Researcher: This site mixes exposed carboxylates with aliphatic and aromatic side chains, so a binder has to cover greasy patches without leaving charges buried and unpaired. The target is a lipocalin-like domain-containing protein from Hanstruepera.

Target sequence: MKVLLSLFFTFVVISAYSQNIAIEGTYEFKLATSNAVIEDILILNADGTFTFHEYDKHEGGVPPERNTFGKGKWKLENQIVTFLVSESDIVEKYTLDFNNSKARFIVKSPRDKSDKVVPTSLKFFKSDVFWIVKRNFIKK

Starting nanobody: QVQLVESGGGLVQPRGSLRLSCAASGFTFSNSIMSWYRQAPGKEREMVSTISRWGKPINYSDSVKGRFTISRDNAKNTVYLHMNSLKPEDTAVYYCNADSLRYLPWGQGTQVTVSS

The two are predicted to dock like this:
Amino acid sequence: MKVLLSLFFTFVVISAYSQNIAIEGTYEFKLATSNAVIEDILILNADGTFTFHEYDKHEGGVPPERNTFGKGKWKLENQIVTFLVSESDIVEKYTLDFNNSKARFIVKSPRDKSDKVVPTSLKFFKSDVFWIVKRNFIKK
Amino acid sequence: QVQLVESGGGLVQPRGSLRLSCAASGFTFSNSIMSWYRQAPGKEREMVSTISRWGKPINYSDSVKGRFTISRDNAKNTVYLHMNSLKPEDTAVYYCNADSLRYLPWGQGTQVTVSS
Repeated sequence: MKVLLSLFFTFVVISAYSQNIAIEGTYEFKLATSNAVIEDILILNADGTFTFHEYDKHEGGVPPERNTFGKGKWKLENQIVTFLVSESDIVEKYTLDFNNSKARFIVKSPRDKSDKVVPTSLKFFKSDVFWIVKRNFIKK
Repeated sequence: QVQLVESGGGLVQPRGSLRLSCAASGFTFSNSIMSWYRQAPGKEREMVSTISRWGKPINYSDSVKGRFTISRDNAKNTVYLHMNSLKPEDTAVYYCNADSLRYLPWGQGTQVTVSS
């Protein structure tokens, strides 16, 4: 009885760590059309920080090529990542303010034994930075 | 519909001063980083200054540093550019924009002309 309870507790802890580890990493969004190229890199670090870089080339743009950077903290709760940007995060080249942006963490369930391919991703669904909404960032 | 209306430009003598205003609507102004840009005849549009949503200036271009001050009033959805010690090189159409906007829409801008 006591050994089974100990093993169950250990399993729950390992499962929680596996989910957290699975979310950290580099995520990409890419779009290429006849008049635009967009390449986004979002990095979620294990220490709870993030960095963001967008390369943007747009016909008729001002400027025609742009590099935009953001940084801050992230939190995961119920498969939702919330991005947190404070005043100290807006510094130098880091001018993009994702504060209170939200993305859904999409991952194939460990219990799904099917052959379905479900890429690990972050899909934005809320932001005051309106152009990031509906972008799906695929984990590398 | 996003709207950006720049005003306060005019003809001014060298070493003079002007205050530009940009009234914004159609987006959450108080959550946006705001910037001033300018475009002189025959030149590309360039960034002049940027201000955080908290009202802290983030950047000034080297050509205006120490002479221009960016500020904002979130209750009025307005960003300002206080320009001092104006030089003929500051002659341009001035525009505001936000990091949440992607090249569109630009306002019509406000003309600043510095002459002797």

Modeller: Every structure and outcome here is computed rather than measured. Residues are numbered sequentially along each chain, not by an antibody scheme. Each round mutates the best binder so far, the reference, and is compared with it.

Researcher: What does W54->K in CDR2 do?

Modeller: It is far inferior by the score. The tryptophan lies against target S86 and E87, whereas the lysine variant has no reliable placement. Lysine could in principle pair with that glutamate, but the broad ring seems to matter more.

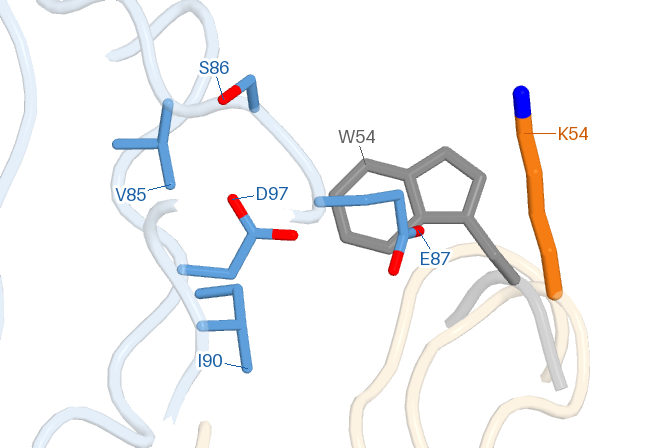
W54->K near target S86 and E87, with the old side chain gray, the new one orange and target residues blue. Only one of the repeated predictions is pictured each time, with dashes for its possible hydrogen bonds; the text follows the consensus of the predictions, so the two can differ.

Researcher: And D99->E + R102->S + Y103->F in CDR3?

Modeller: That is predicted to destabilize the complex greatly. In the reference, binder D99 contacts target L96 and W131, binder R102 forms salt bridges with target E54 and D56, and binder Y103 hydrogen-bonds to that same aspartate. The variant has no dependable binding mode. Removing a cation and a hydroxyl from an acidic patch may be responsible, but no mutation is isolated.

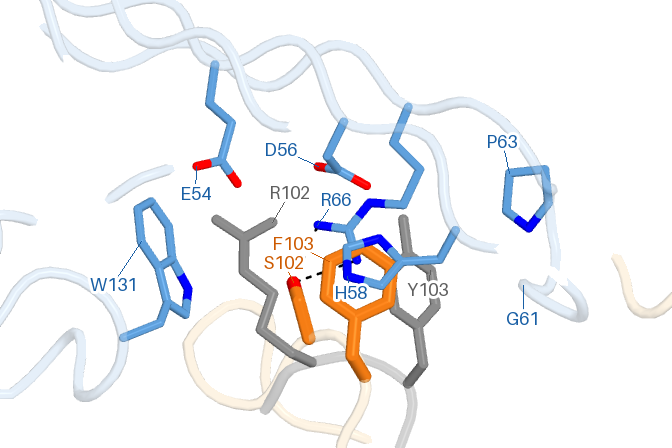
R102->S + Y103->F near target E54, D56, H58 and W131.

Researcher: What about R53->Y + D99->Y + R102->P, across CDR2 and CDR3?

Modeller: Binding is predicted to be much weaker, with no trustworthy pose. Binder R53 normally pairs with target D97 and hydrogen-bonds to the backbone of target V85. Both arginines lose their charge and proline restricts CDR3, so several causes are possible.

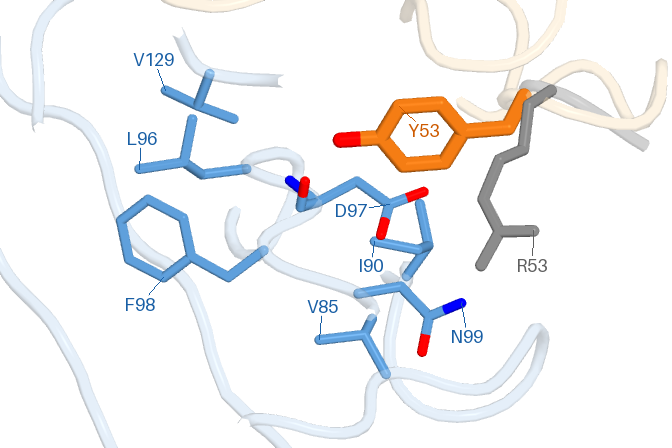
R53->Y laid onto the earlier design's pose, near target V85, D97 and N99.

Researcher: How does D99->E fare alone?

Modeller: It is far superior by the score and becomes the reference. The glutamate keeps the backbone hydrogen bond to target W131 but leaves target L96, while binder S100 now meets target V129. The longer side chain may let CDR3 settle differently. This also points to the accompanying mutations as the trouble in round two.

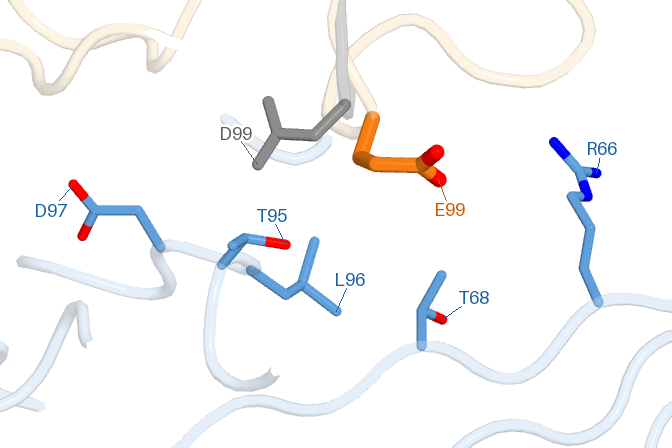
D99->E near target T68, T95 and L96.

Researcher: With E99 in place, what does Y103->G do?

Modeller: It is predicted to bind much more weakly. The tyrosine in this reference rests on target W131, and glycine finds no lasting partner. Binder R102 also loses its hydrogen bond to target T68, and binder L104 leaves target F130, suggesting that the ring supports this version of the loop.

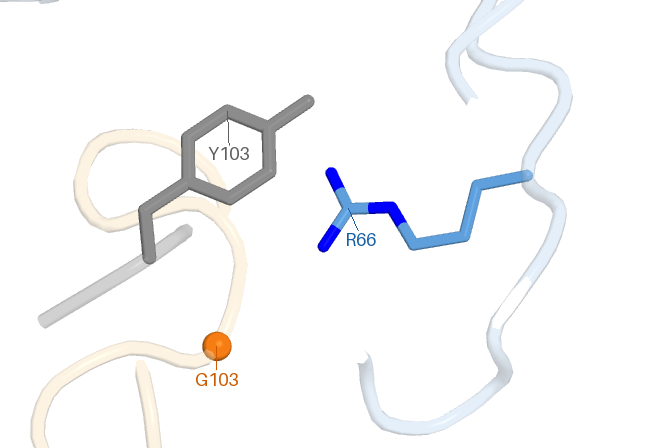
Y103->G near target R66, with the old binder laid onto the new pose.

Researcher: And F27->P in CDR1?

Modeller: By the score, it is far inferior. The phenylalanine sits against target F130, while proline makes no consistent contact. Losing that aromatic pairing is a plausible cause, as is proline's constraint on the backbone.

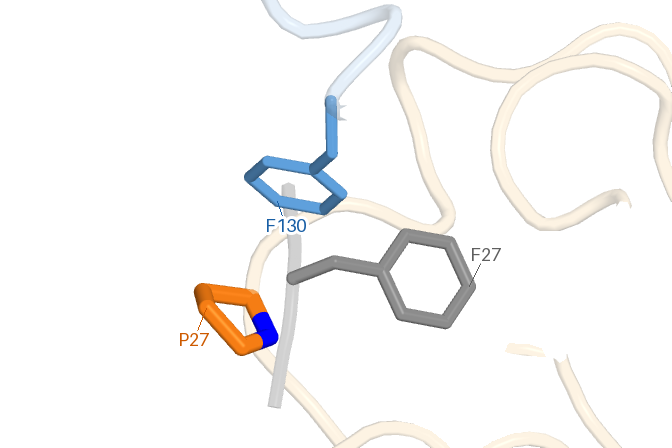
F27->P near target F130.

Researcher: What comes of I33->T + R102->Y + Y103->G, in CDR1 and CDR3?

Modeller: The set is predicted to stabilize the complex and is carried forward. Binder I33 touches target I90, T95 and D97; threonine concentrates on T95, hydrogen-bonding to its backbone. Binder R102 pairs with target E54 but sits near the like charge of target R66. Tyrosine instead lies against that arginine and target W131, and hydrogen-bonds to target D56 and H58.

Binder T28, T50 and S52 also gain contacts with target D128, T95 and I90, respectively. Binder G103 still has no steady partner, so its earlier cost appears to be offset or to depend on its neighbours. No single mutation can take the credit.

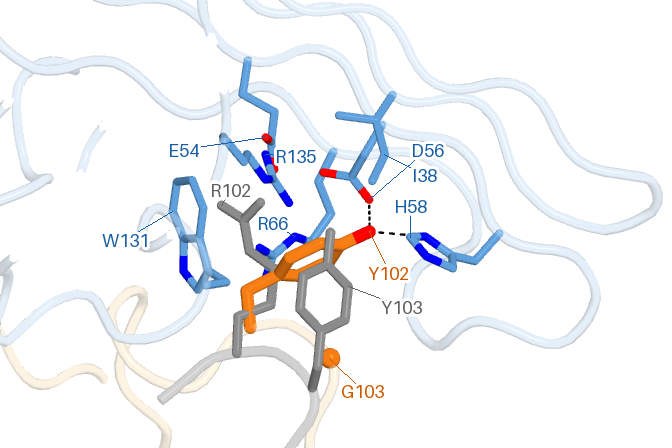
R102->Y + Y103->G near target D56, H58, R66 and W131.

Researcher: What about S100->D in CDR3?

Modeller: A large destabilization is predicted. Serine touches target V129 and shares a backbone hydrogen bond with target F130. Aspartate keeps V129, adds target L96 and moves its backbone bond to target W131. Nearby binder residues gain contacts, but binder T28 loses its bond to target D128, and target T95 loses its contact with binder T50 and its bond from binder E99. Another carboxylate beside E99 may pull the loop out of register.

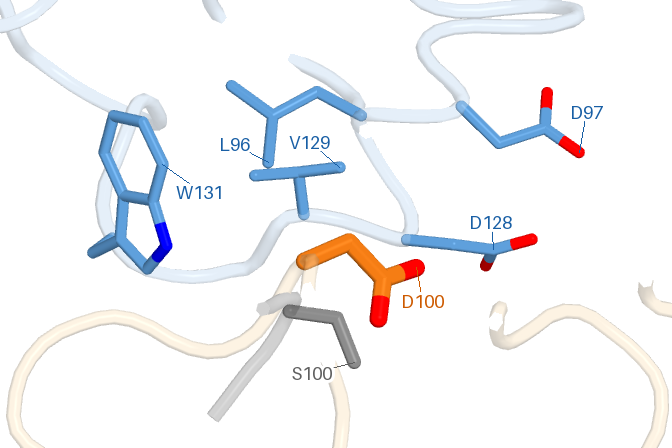
S100->D near target L96, V129 and W131.

Researcher: And E99->I?

Modeller: It is inferior by the score. The glutamate now hydrogen-bonds with target T95, the L96 backbone and, through its own backbone, W131. Isoleucine still touches T95 and L96 but makes none of those bonds, and binder T28 loses its bond to target D128. Given the aspartate result too, both reach and polarity seem useful here.

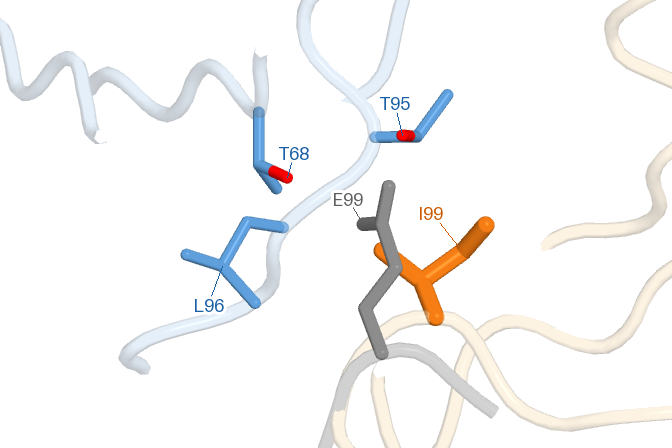
E99->I near target T68, T95 and L96.

Researcher: How does R53->S + W54->R + L101->I turn out?

Modeller: Much weaker binding is predicted, and no convincing arrangement emerges. Binder L101 in CDR3 only grazes target F130 and W131. The likelier causes are therefore in CDR2, which gives up its salt bridge to target D97 and its ring against target S86 and E87, though this round cannot separate them.

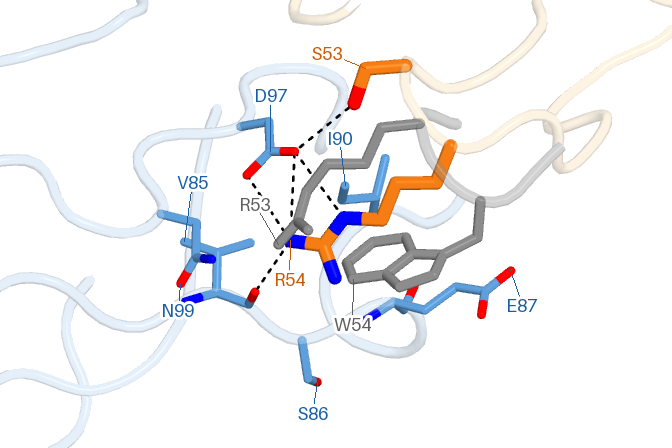
R53->S + W54->R near target V85, S86, E87 and D97.

Researcher: What does R53->Y do by itself?

Modeller: It is predicted to destabilize the complex severely, leaving the binder's position uncertain. Arginine can pair with target D97, donate a hydrogen bond to the V85 backbone and rest on target N99 at once. A neutral ring apparently cannot replace that combination.

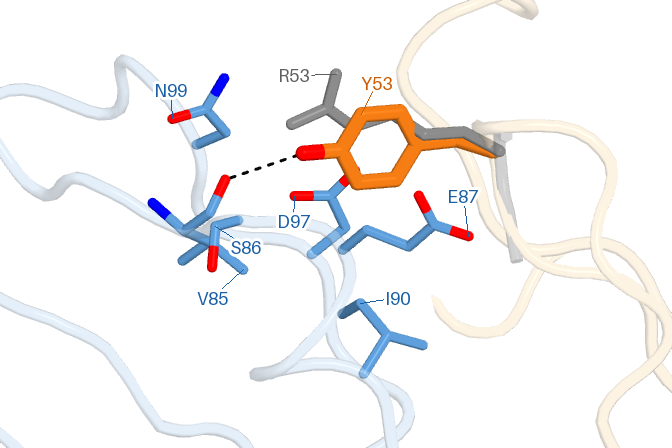
R53->Y near target V85, D97 and N99.

Researcher: And Y102->W?

Modeller: That variant is predicted to bind more tightly and becomes the reference. Tryptophan keeps only the contact with target R66, giving up tyrosine's hydrogen bonds to target D56 and H58. Binder T28 loses its bond to target D128, and binder E99 loses some packing. An indole against arginine could provide a cation–π attraction, but the contacts alone do not explain the gain.

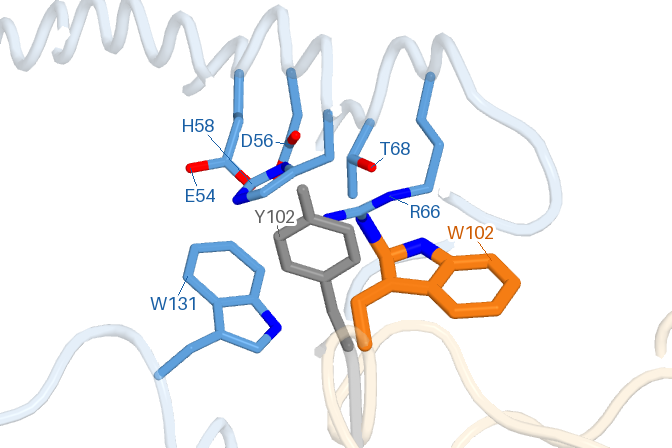
Y102->W near target D56, H58 and R66.

Researcher: What happens with L101->A?

Modeller: The score rates it inferior. Leucine only brushes target F130 and W131, while alanine settles against F130. Binder R53 and I58 gain packing, and binder E99 shifts from target T68 toward T95. These changes offer no clear cause; leucine may help shape the loop.

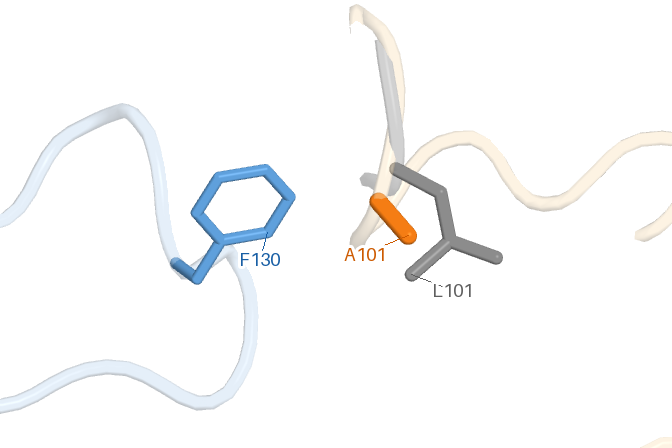
L101->A near target F130.

Researcher: And S52->K in CDR2?

Modeller: It is predicted to bind more weakly. Serine touches target I90, and lysine adds hydrogen bonds to the backbones of target E87 and I90. However, binder T33 and T50 both leave target T95, even as binder E99 packs closer to it. The long side chain may win its own bonds by displacing its neighbours.

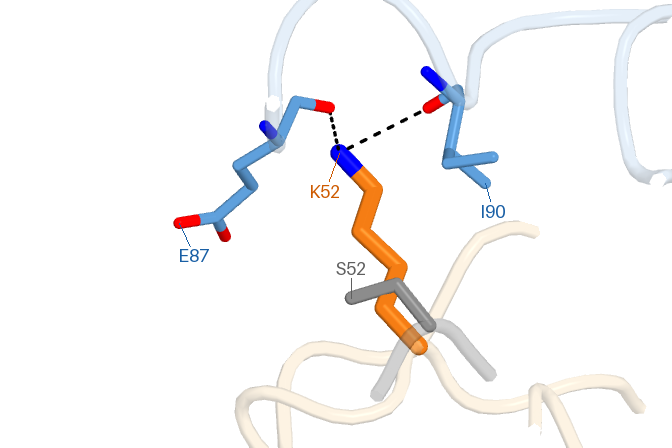
S52->K near target E87 and I90.

Researcher: What about T28->S in CDR1?

Modeller: It is about level by the score, so the reference stays. Either side chain only skims target D128, and binder N31 loses its packing there. The threonine methyl seems to matter little.

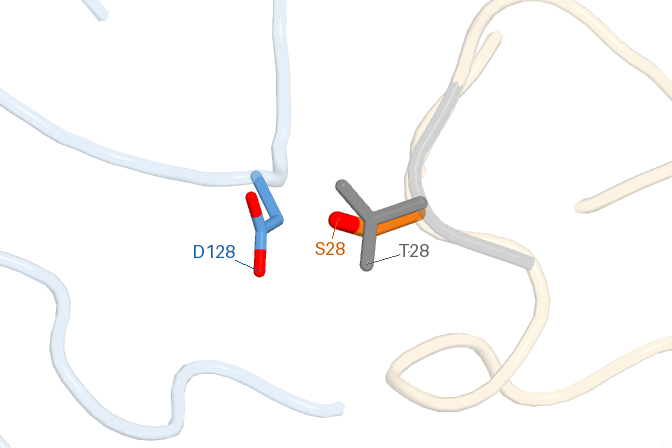
T28->S near target D128.

Researcher: Which design is best overall?

Modeller: The one carrying I33->T + D99->E + R102->W + Y103->G. It is far superior to the start by the score, and its interface is predicted with confidence.

Final nanobody: QVQLVESGGGLVQPRGSLRLSCAASGFTFSNSTMSWYRQAPGKEREMVSTISRWGKPINYSDSVKGRFTISRDNAKNTVYLHMNSLKPEDTAVYYCNAESLWGLPWGQGTQVTVSS

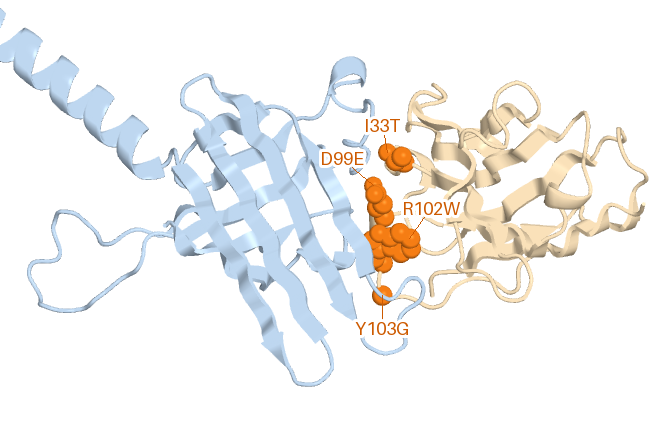
The final complex, with the target pale blue, the binder pale orange and side chains that differ from the start as orange spheres.

Researcher: What does this target want from a binder?

Modeller: In CDR2, the predictions favor arginine at 53 for target D97 and the V85 backbone, tryptophan at 54 over target S86 and E87, and a small residue at 52. In CDR3, they favor glutamate at 99 for hydrogen bonds around target T95 and L96, serine at 100 beside target V129 and F130, leucine over alanine at 101, and a large aromatic at 102 against target R66. Binder T33 fits the backbone of target T95, although it and binder G103 are favored only as part of a combination.

The predictions argue against replacing binder R53 or W54, and against proline at 27, lysine at 52, isoleucine at 99, aspartate at 100 or glycine at 103 on its own. They tend not to reward new local contacts that come at the expense of the hydrogen bonds around target T95.